# Mutations in a minibinder against a putative pterin-4-alpha-carbinolamine dehydratase

The target was a putative pterin-4-alpha-carbinolamine dehydratase from Actinomycetes.

Target sequence: MSKRTLLTEDEIAAGLAALPDWQREGGAIRRTAETADFRTAIRVVDQVAEAAEELDHHPDIDIRWRTLTFVLSTHSAGGLTGLDLTMAARIDRSLREA

Starting binder sequence: GPPPLPADELSDEEREAVDGEREPAYRFRDRYREELRRAGGDDPETRELLEIFERAAEWFERRYPPRRQ

Structure prediction before any mutation:
């Protein structure tokens, strides 16, 4: 099974049960989080960047002071794939460890 | 979907909704376990997907445990 194949609706629902801080928005998922301060927010973004390079799958990242918003989708597939879920879990880990 | 209620307090309709979400988590966990086994156990991307669905299944078990026995 290709990790870049679109997830079925059942797969998305089941996967998002493990990712309760993420909201589905059509063909994408989004999470907004606050960190302790701006320096921490940048450290999280750096960690997320490293994870994204390892997976070769990159979120949209919005930084507003210490508030981060991440958006994930697989544009080449036209929706959500296993890479989106995997990257979301990696982002959650970086936020949790910050 | 809305936060689920404890299983012993759910209406029949609410119980069906919870079961409808729980079953796919178990089904996909089992599917990715089998896929990983067939790949020889050394497919990191399949392992990461399996971990996501294992967490989903654990979340449902913790949130909706079987009735007290």
């Amino acid at each position: 099974m290709s990790k870049r194949t679109l997830l079925t609706e059942d797969e998305i629902a089941a996967g998002l049960a493990a990712l309760p801080d993420w909201q589905r928005e059509g063909g994408a998922i989004r999470r907004t989080a606050e960190t302790a301060d701006f320096r921490t927010a940048i450290r999280v973004v750096d960690q997320v960047a490293e994870a994204a390079e390892e997976l070769d799958h990159h979120p949209d990242i919005d930084i507003r002071w210490r508030t981060l918003t991440f958006v994930l989708s697989t544009h080449s597939a036209g929706g959500l794939t296993g890479l989106d879920l995997t990257m979301a879990a990696r982002i959650d880990r970086s936020l949790r460890e910050a | 979907g809305p936060p689920p209620l404890p299983a012993d307090e759910l209406s029949d309709e609410e119980r069906e909704a919870v079961d409808g979400e729980r079953e796919p988590a178990y089904r996909f966990r089992d599917r990715y376990r089998e896929e990983l086994r067939r790949a020889g156990g050394d497919d990191p991307e399949t392992r990461e997907l399996l971990e996501i669905f294992e967490r989903a299944a654990e979340w449902f078990e913790r949130r909706y445990p079987p009735r007290r026995q």

All structures and outcomes here are computational predictions, and none has been tested experimentally.

## Mutant 1

The pair p.Pro24Ser + p.Ala56Asp was disfavored by the calculation relative to the starting binder, which remained the template. It put polar side chains in place of a proline in helix 1 and an alanine in helix 2. Neither binder could be placed reliably on the target, so contacts could not explain the result.

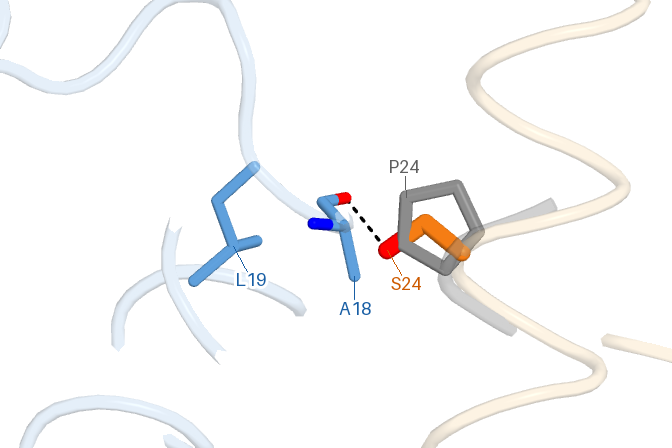
Binder p.Pro24Ser near target Ala18 and Leu19, with the old binder laid onto the new pose, the old side chain gray, the new one orange and target residues blue. Each close-up shows one of several predicted models, with close polar atoms joined by dashes; the text follows the consensus of the predictions, so the two can differ.

## Mutant 2

For p.Glu48Arg, the predicted effect was negative. The mutation reversed a charge on binder helix 2, but the pose remained uncertain and no particular contact could be blamed.

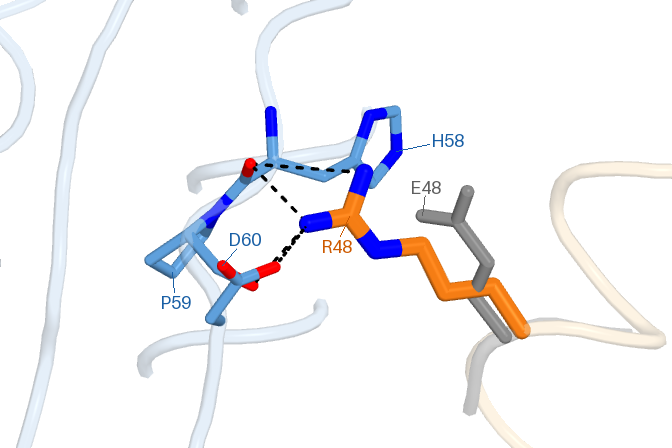
Binder p.Glu48Arg with target His58, Pro59 and Asp60, the old binder superimposed on the new pose.

## Mutant 3

The combination p.Glu48Gln + p.Leu49Glu + p.Trp59Phe was inferior by the score. It moved a negative charge one step along helix 2, at the expense of a leucine, and shrank an aromatic side chain. There was again no dependable pose to interpret.

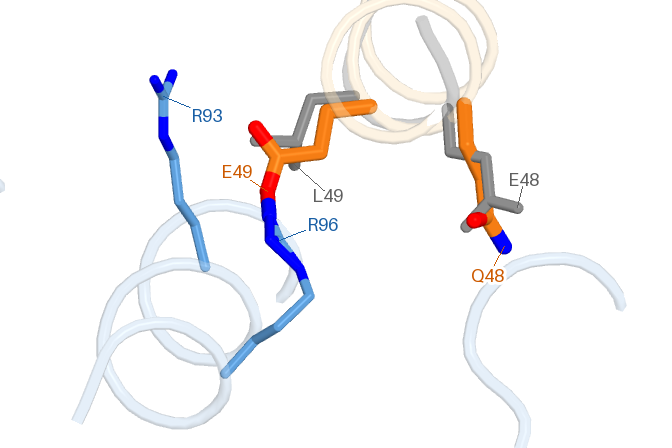
Binder p.Glu48Gln + p.Leu49Glu with target Arg93 and Arg96, the old binder superimposed on the new pose.

## Mutant 4

With p.Glu48Trp, predicted binding was reduced. A bulky aromatic ring, like arginine before it, did less well than glutamate. This hinted at a preference for the acid, although the binder's placement was still unresolved.

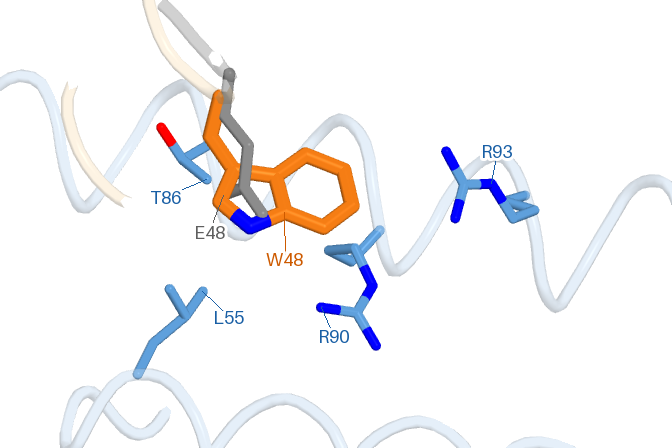
Binder p.Glu48Trp with target Leu55, Thr86, Arg90 and Arg93.

## Mutant 5

Together, p.Pro24Ile + p.Leu49Tyr + p.Ile52Leu had a negative predicted effect. They reshaped nonpolar side chains on both helices without producing a reliable pose, leaving the cause unclear.

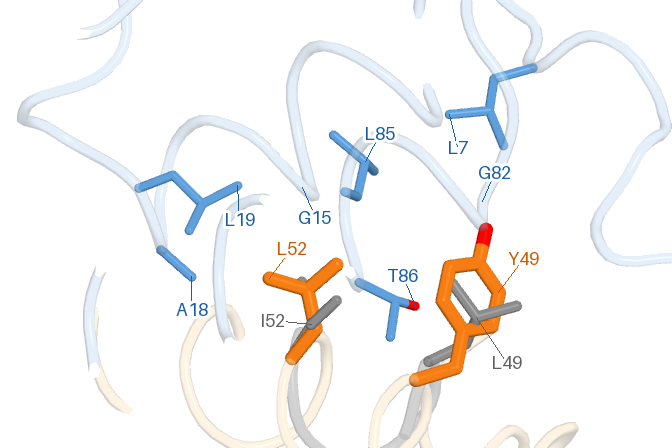
Binder p.Leu49Tyr + p.Ile52Leu among target Leu7, Ala18, Leu19, Gly82 and Leu85.

## Mutant 6

The pair p.Gly20Arg + p.Trp59Tyr was far superior by the score and became the template. The binder now took up a defined position, with its Tyr59 resting against target Ala17, whose methyl group offers a small nonpolar surface to a ring. Binder Arg20 had no consistent partner on the target.

Replacing glycine may have steadied helix 1, and tyrosine may have fitted more easily than the larger tryptophan. Neither mutation was tried alone, so the credit could not be divided.

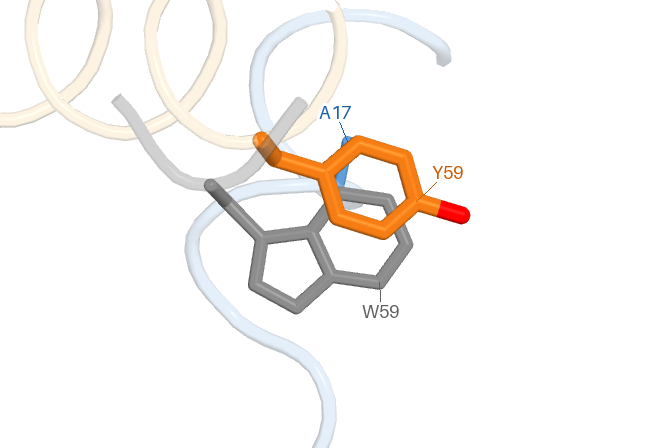
Binder p.Trp59Tyr beside target Ala17.

## Mutant 7

After p.Arg55Lys, predicted binding was essentially unchanged, and the template kept its arginine. Binder Arg55 had only grazed target Ala18 and Leu19. Lysine packed against Ala18 but brought its positive charge near target Arg96, so closer packing and repulsion may have offset each other.

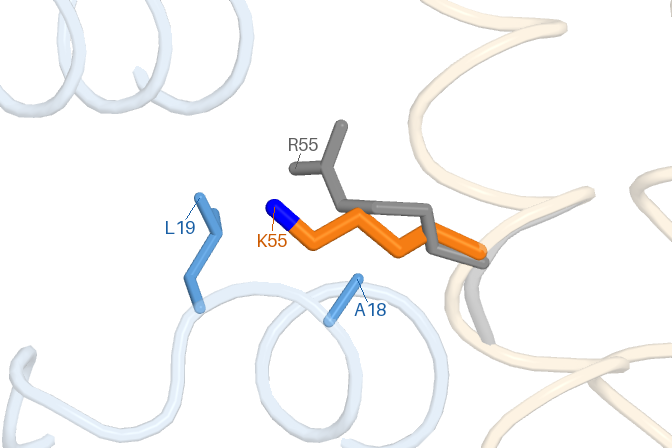
Binder p.Arg55Lys beside target Ala18 and Leu19.

## Mutant 8

The mutations p.Glu48Ile + p.Leu49Phe were disfavored by the calculation. Binder Glu48 had lain against target Thr86 and formed salt bridges with Arg90 and Arg93. Isoleucine, unable to pair with those charges, touched target Gly82 instead. At binder position 49, phenylalanine kept the contact with target Gly82 but exchanged Lys3 for Leu7.

The pose also shifted. Binder Phe28 reached target Ala14, while binder Pro24, Asp43 and Glu45 parted from target Asp10, Lys3 and Leu55, respectively. The added nonpolar surface probably did not repay the lost charge pairing.

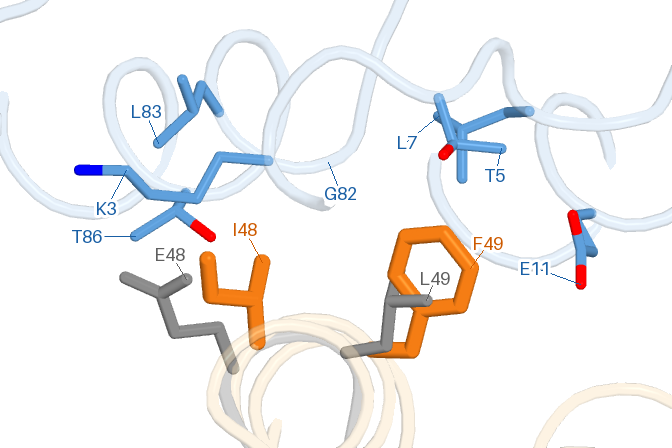
Binder p.Glu48Ile + p.Leu49Phe near target Lys3, Leu7, Gly82 and Thr86, the old binder superimposed on the new pose.

## Mutant 9

For p.Glu45Tyr + p.Glu48Phe + p.Ala56Leu, the predicted effect was strongly negative. Each new side chain found a surface: binder Tyr45 on target Lys3, Gly82 and Leu83, binder Phe48 on target Thr86 and Arg90, and binder Leu56 on target Ala14, Ala17 and Ala18.

However, the salt bridges to target Arg90 and Arg93 disappeared. Target Lys3 also lost its salt bridges with binder Glu35 and Asp43 and its hydrogen bond with Thr46. Extra packing seemed a poor substitute for polar partners at these basic residues.

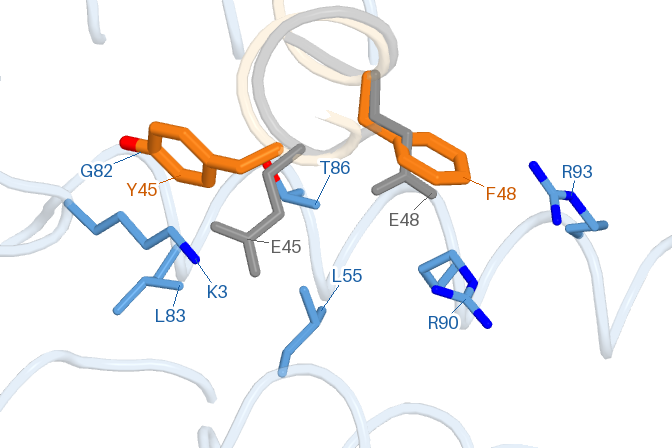
Binder p.Glu45Tyr + p.Glu48Phe with target Lys3, Gly82, Leu83, Thr86, Arg90 and Arg93.

## Mutant 10

The mutation p.Asp12Pro was about level with the template by the score and was not retained. Neither side chain engaged the target steadily, which may be why even a proline was tolerated at this point in helix 1.

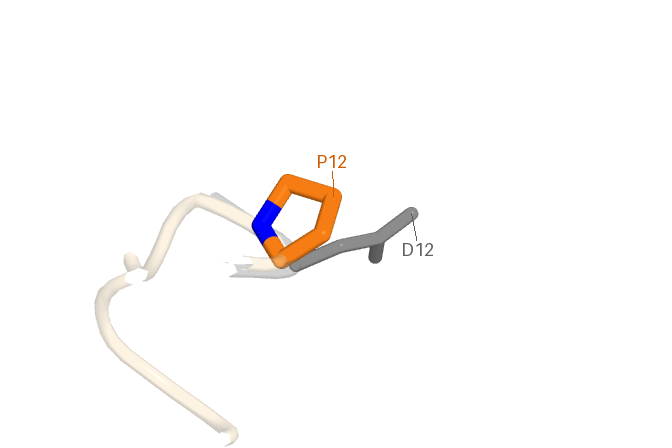
Binder p.Asp12Pro, with no target residue near enough to show.

## Mutant 11

With p.Phe28Met, predicted binding was improved, and this mutant became the template. Binder Phe28 had covered target Asp10 and Glu11, whereas methionine touched only Glu11. The neighboring binder Arg27 gained a salt bridge to that glutamate, while binder Tyr32 lost its hydrogen bond to it and binder Phe53 no longer packed against it. The slimmer, flexible side chain may have made room for better charge pairing at this acidic patch.

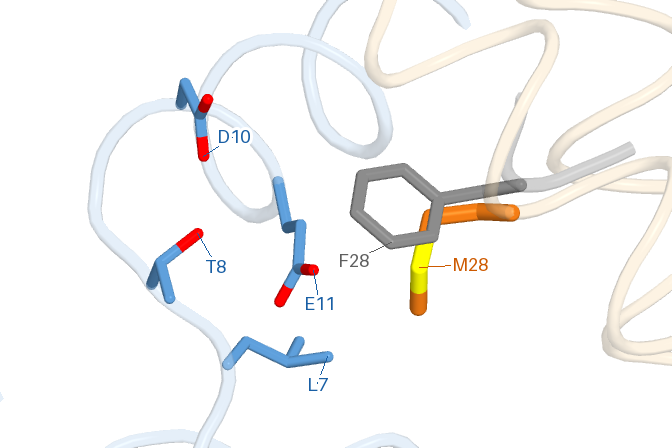
Binder p.Phe28Met with target Leu7, Thr8, Asp10 and Glu11.

## Mutant 12

The combination p.Arg27Lys + p.Leu49Ile + p.Ile52Leu was strongly disfavored by the calculation. Binder Arg27 had formed salt bridges with target Asp10 and Glu11, but lysine held neither, perhaps because it lacks arginine's reach and broad guanidinium group. Binder Ile49 kept target Lys3 but lost Gly82.

Binder Ile52 had sat on target Leu85 and Ala89. Leucine kept Leu85 but left Ala89 for Gly15, Ala18 and Leu19, and binder Arg55 lost its hydrogen bond to the backbone of target Ala18. Chemically conservative mutations thus disturbed much of the interface, though their separate costs were unknown.

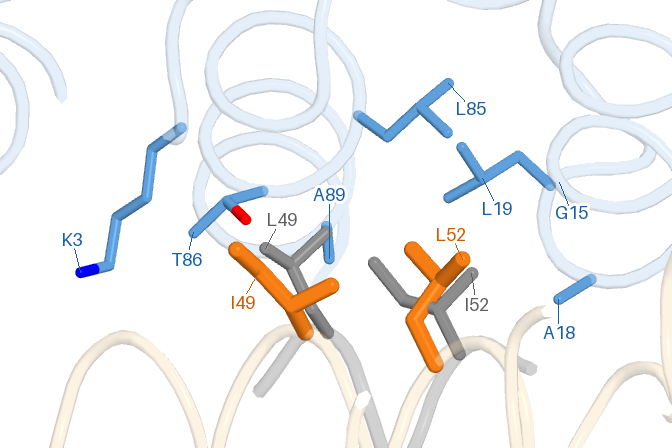
Binder p.Leu49Ile + p.Ile52Leu with target Lys3, Gly15, Ala18, Leu19, Leu85 and Ala89.

## Mutant 13

For p.Asp42Arg, the predicted effect was roughly neutral, and the template stayed as it was. This binder loop position made no lasting target contact with either charge, consistent with its indifference to the reversal.

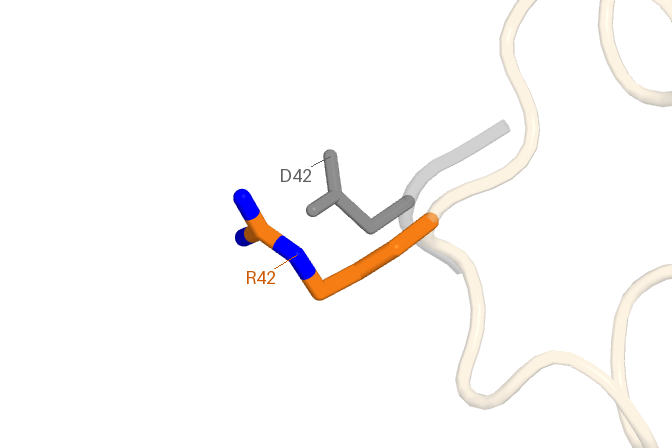
Binder p.Asp42Arg, with no target residue within drawing range.

## Mutant 14

After p.Ile52Ala + p.Ala56Phe, predicted binding was greatly reduced, and the binder could no longer be placed with confidence. Shortening binder Ile52 removed the bulk that had met target Leu85 and Ala89. Binder Ala56 had lightly brushed target Ala14 and Ala18, where a phenyl ring may have been too large. Lost packing, crowding or both could have been responsible.

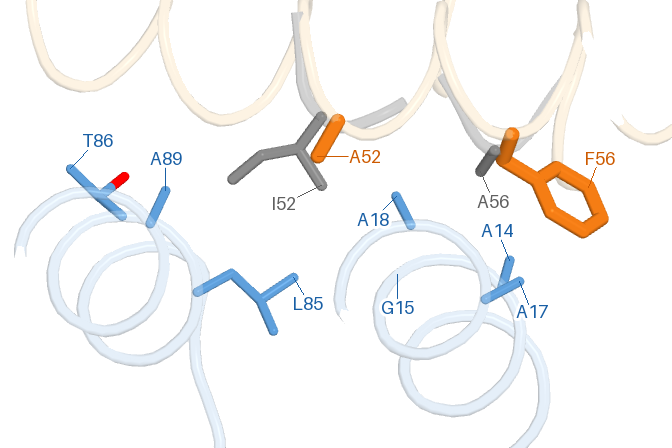
Binder p.Ile52Ala + p.Ala56Phe laid onto the template's pose, near target Ala14, Ala18, Leu85 and Ala89.

## Mutant 15

The set p.Pro24Ala + p.Met28Phe + p.Tyr59Trp was far inferior by the score. The mutated positions kept their respective target partners, Asp10, Glu11 and Ala17, and binder Glu21 gained a contact with target Ala13. Binder Arg27, however, lost its salt bridges to target Asp10 and Glu11. Restoring binder Phe28 undid an earlier gain and probably contributed, but the other mutations could have added to the loss.

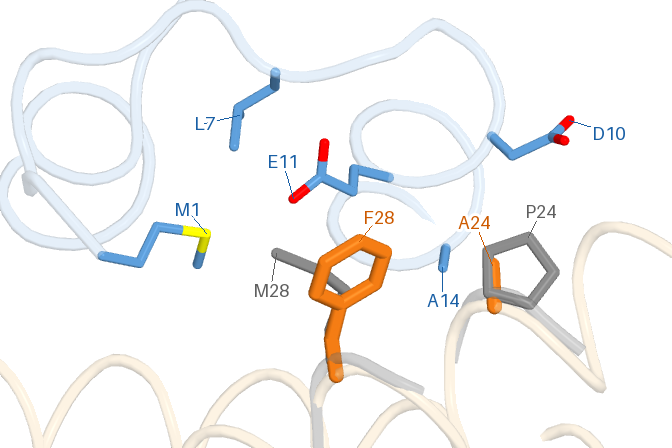
Binder p.Pro24Ala + p.Met28Phe with target Leu7, Asp10, Glu11 and Ala14.

## Mutant 16

The mutation p.Phe60Tyr left predicted binding about the same and was not carried forward. Both rings leaned on target Ala17, and the added hydroxyl apparently offered little to that nonpolar contact.

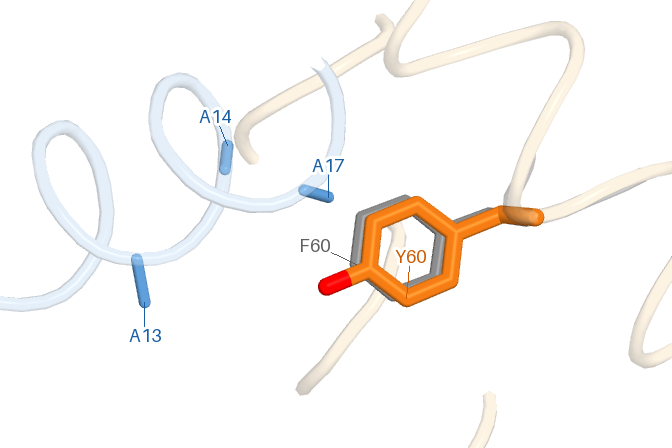
Binder p.Phe60Tyr beside target Ala13, Ala14 and Ala17.

## Mutant 17

The pair p.Glu21Pro + p.Pro24Ala was favored by the calculation and became the template. Binder Glu21 had lacked a stable target contact, whereas proline settled on target Ala13 and Ala14. Binder Ala24 touched target Glu11 as well as Asp10. Binder Arg20 now packed against Asp10 and took over the salt bridge to it from binder Arg27.

A compact nonpolar residue plausibly suited the target's alanines better than an acid did. Binder Ala24 had also appeared in the disfavored mutant 15, so its own contribution remained uncertain.

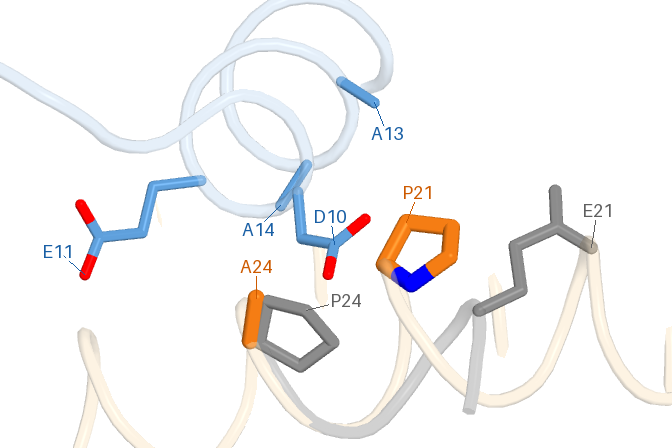
Binder p.Glu21Pro + p.Pro24Ala with target Asp10, Glu11, Ala13 and Ala14.

## Mutant 18

For p.Pro21Val + p.Thr46Ala + p.Phe60Leu, the predicted effect was positive, and the mutations were kept. Binder Val21 retained the packing on target Ala13 and Ala14, and binder Leu60 that on target Ala17. Binder Ala46 only skimmed target Lys3, to which threonine had been hydrogen bonded.

Elsewhere, binder Gly1 gained a backbone-to-backbone hydrogen bond with target Pro20, and binder Arg20 stopped packing against target Asp10 while keeping the salt bridge. These contacts did not clearly explain the gain. One possibility is that helix 1 accommodated valine more easily than proline.

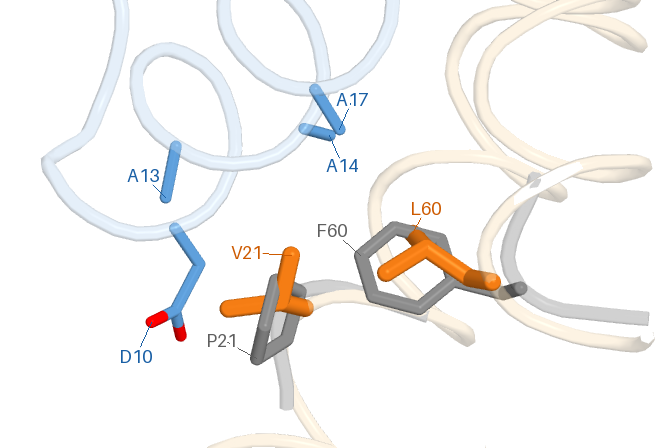
Binder p.Pro21Val + p.Phe60Leu with target Asp10, Ala13, Ala14 and Ala17.

## The resulting design

Mutant 18 was the best design overall, with a confidently predicted interface, and was far superior to the start by the score. Relative to the start, it carried p.Gly20Arg + p.Glu21Val + p.Pro24Ala + p.Phe28Met + p.Thr46Ala + p.Trp59Tyr + p.Phe60Leu.

Final binder sequence: GPPPLPADELSDEEREAVDRVREAAYRMRDRYREELRRAGGDDPEARELLEIFERAAEYLERRYPPRRQ

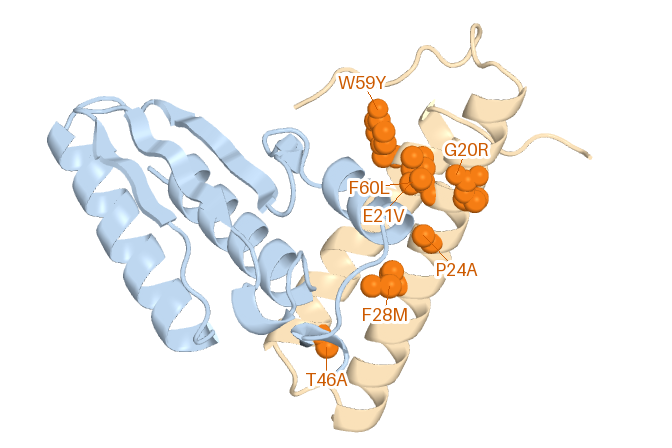
The whole final complex, with the target pale blue, the binder pale orange and side chains that differ from the start as orange spheres.

## What this target wants from a binder

The predictions favored complementary charges around a nonpolar center. Binder Arg20 and Arg27 paired with target Asp10 and Glu11, binder Glu35 and Asp43 with target Lys3, and binder Glu48 with target Arg90 and Arg93.

In the center, the favored designs kept binder Leu49 against target Lys3 and Gly82, binder Ile52 against target Leu85 and Ala89, and a small alanine at position 56. In the final model, binder Phe53 covered target Ala14, Gly15 and Leu85, and binder Arg55 hydrogen bonded to the backbone of target Ala18. Small or flexible nonpolar residues on helix 1 (Val21, Ala24 and Met28) suited the target stretch from Asp10 to Ala14, while binder Tyr59 and Leu60 shared target Ala17. Of the retained mutations, only p.Phe28Met was shown to help on its own.

The calculation disfavored every mutant that replaced binder Arg27, Glu48, Leu49 or Ile52 or enlarged Ala56, although most of these carried several mutations. In particular, the predictions argued against trading salt bridges for bulky nonpolar contacts, and against assuming that a similar side chain would fit the same place.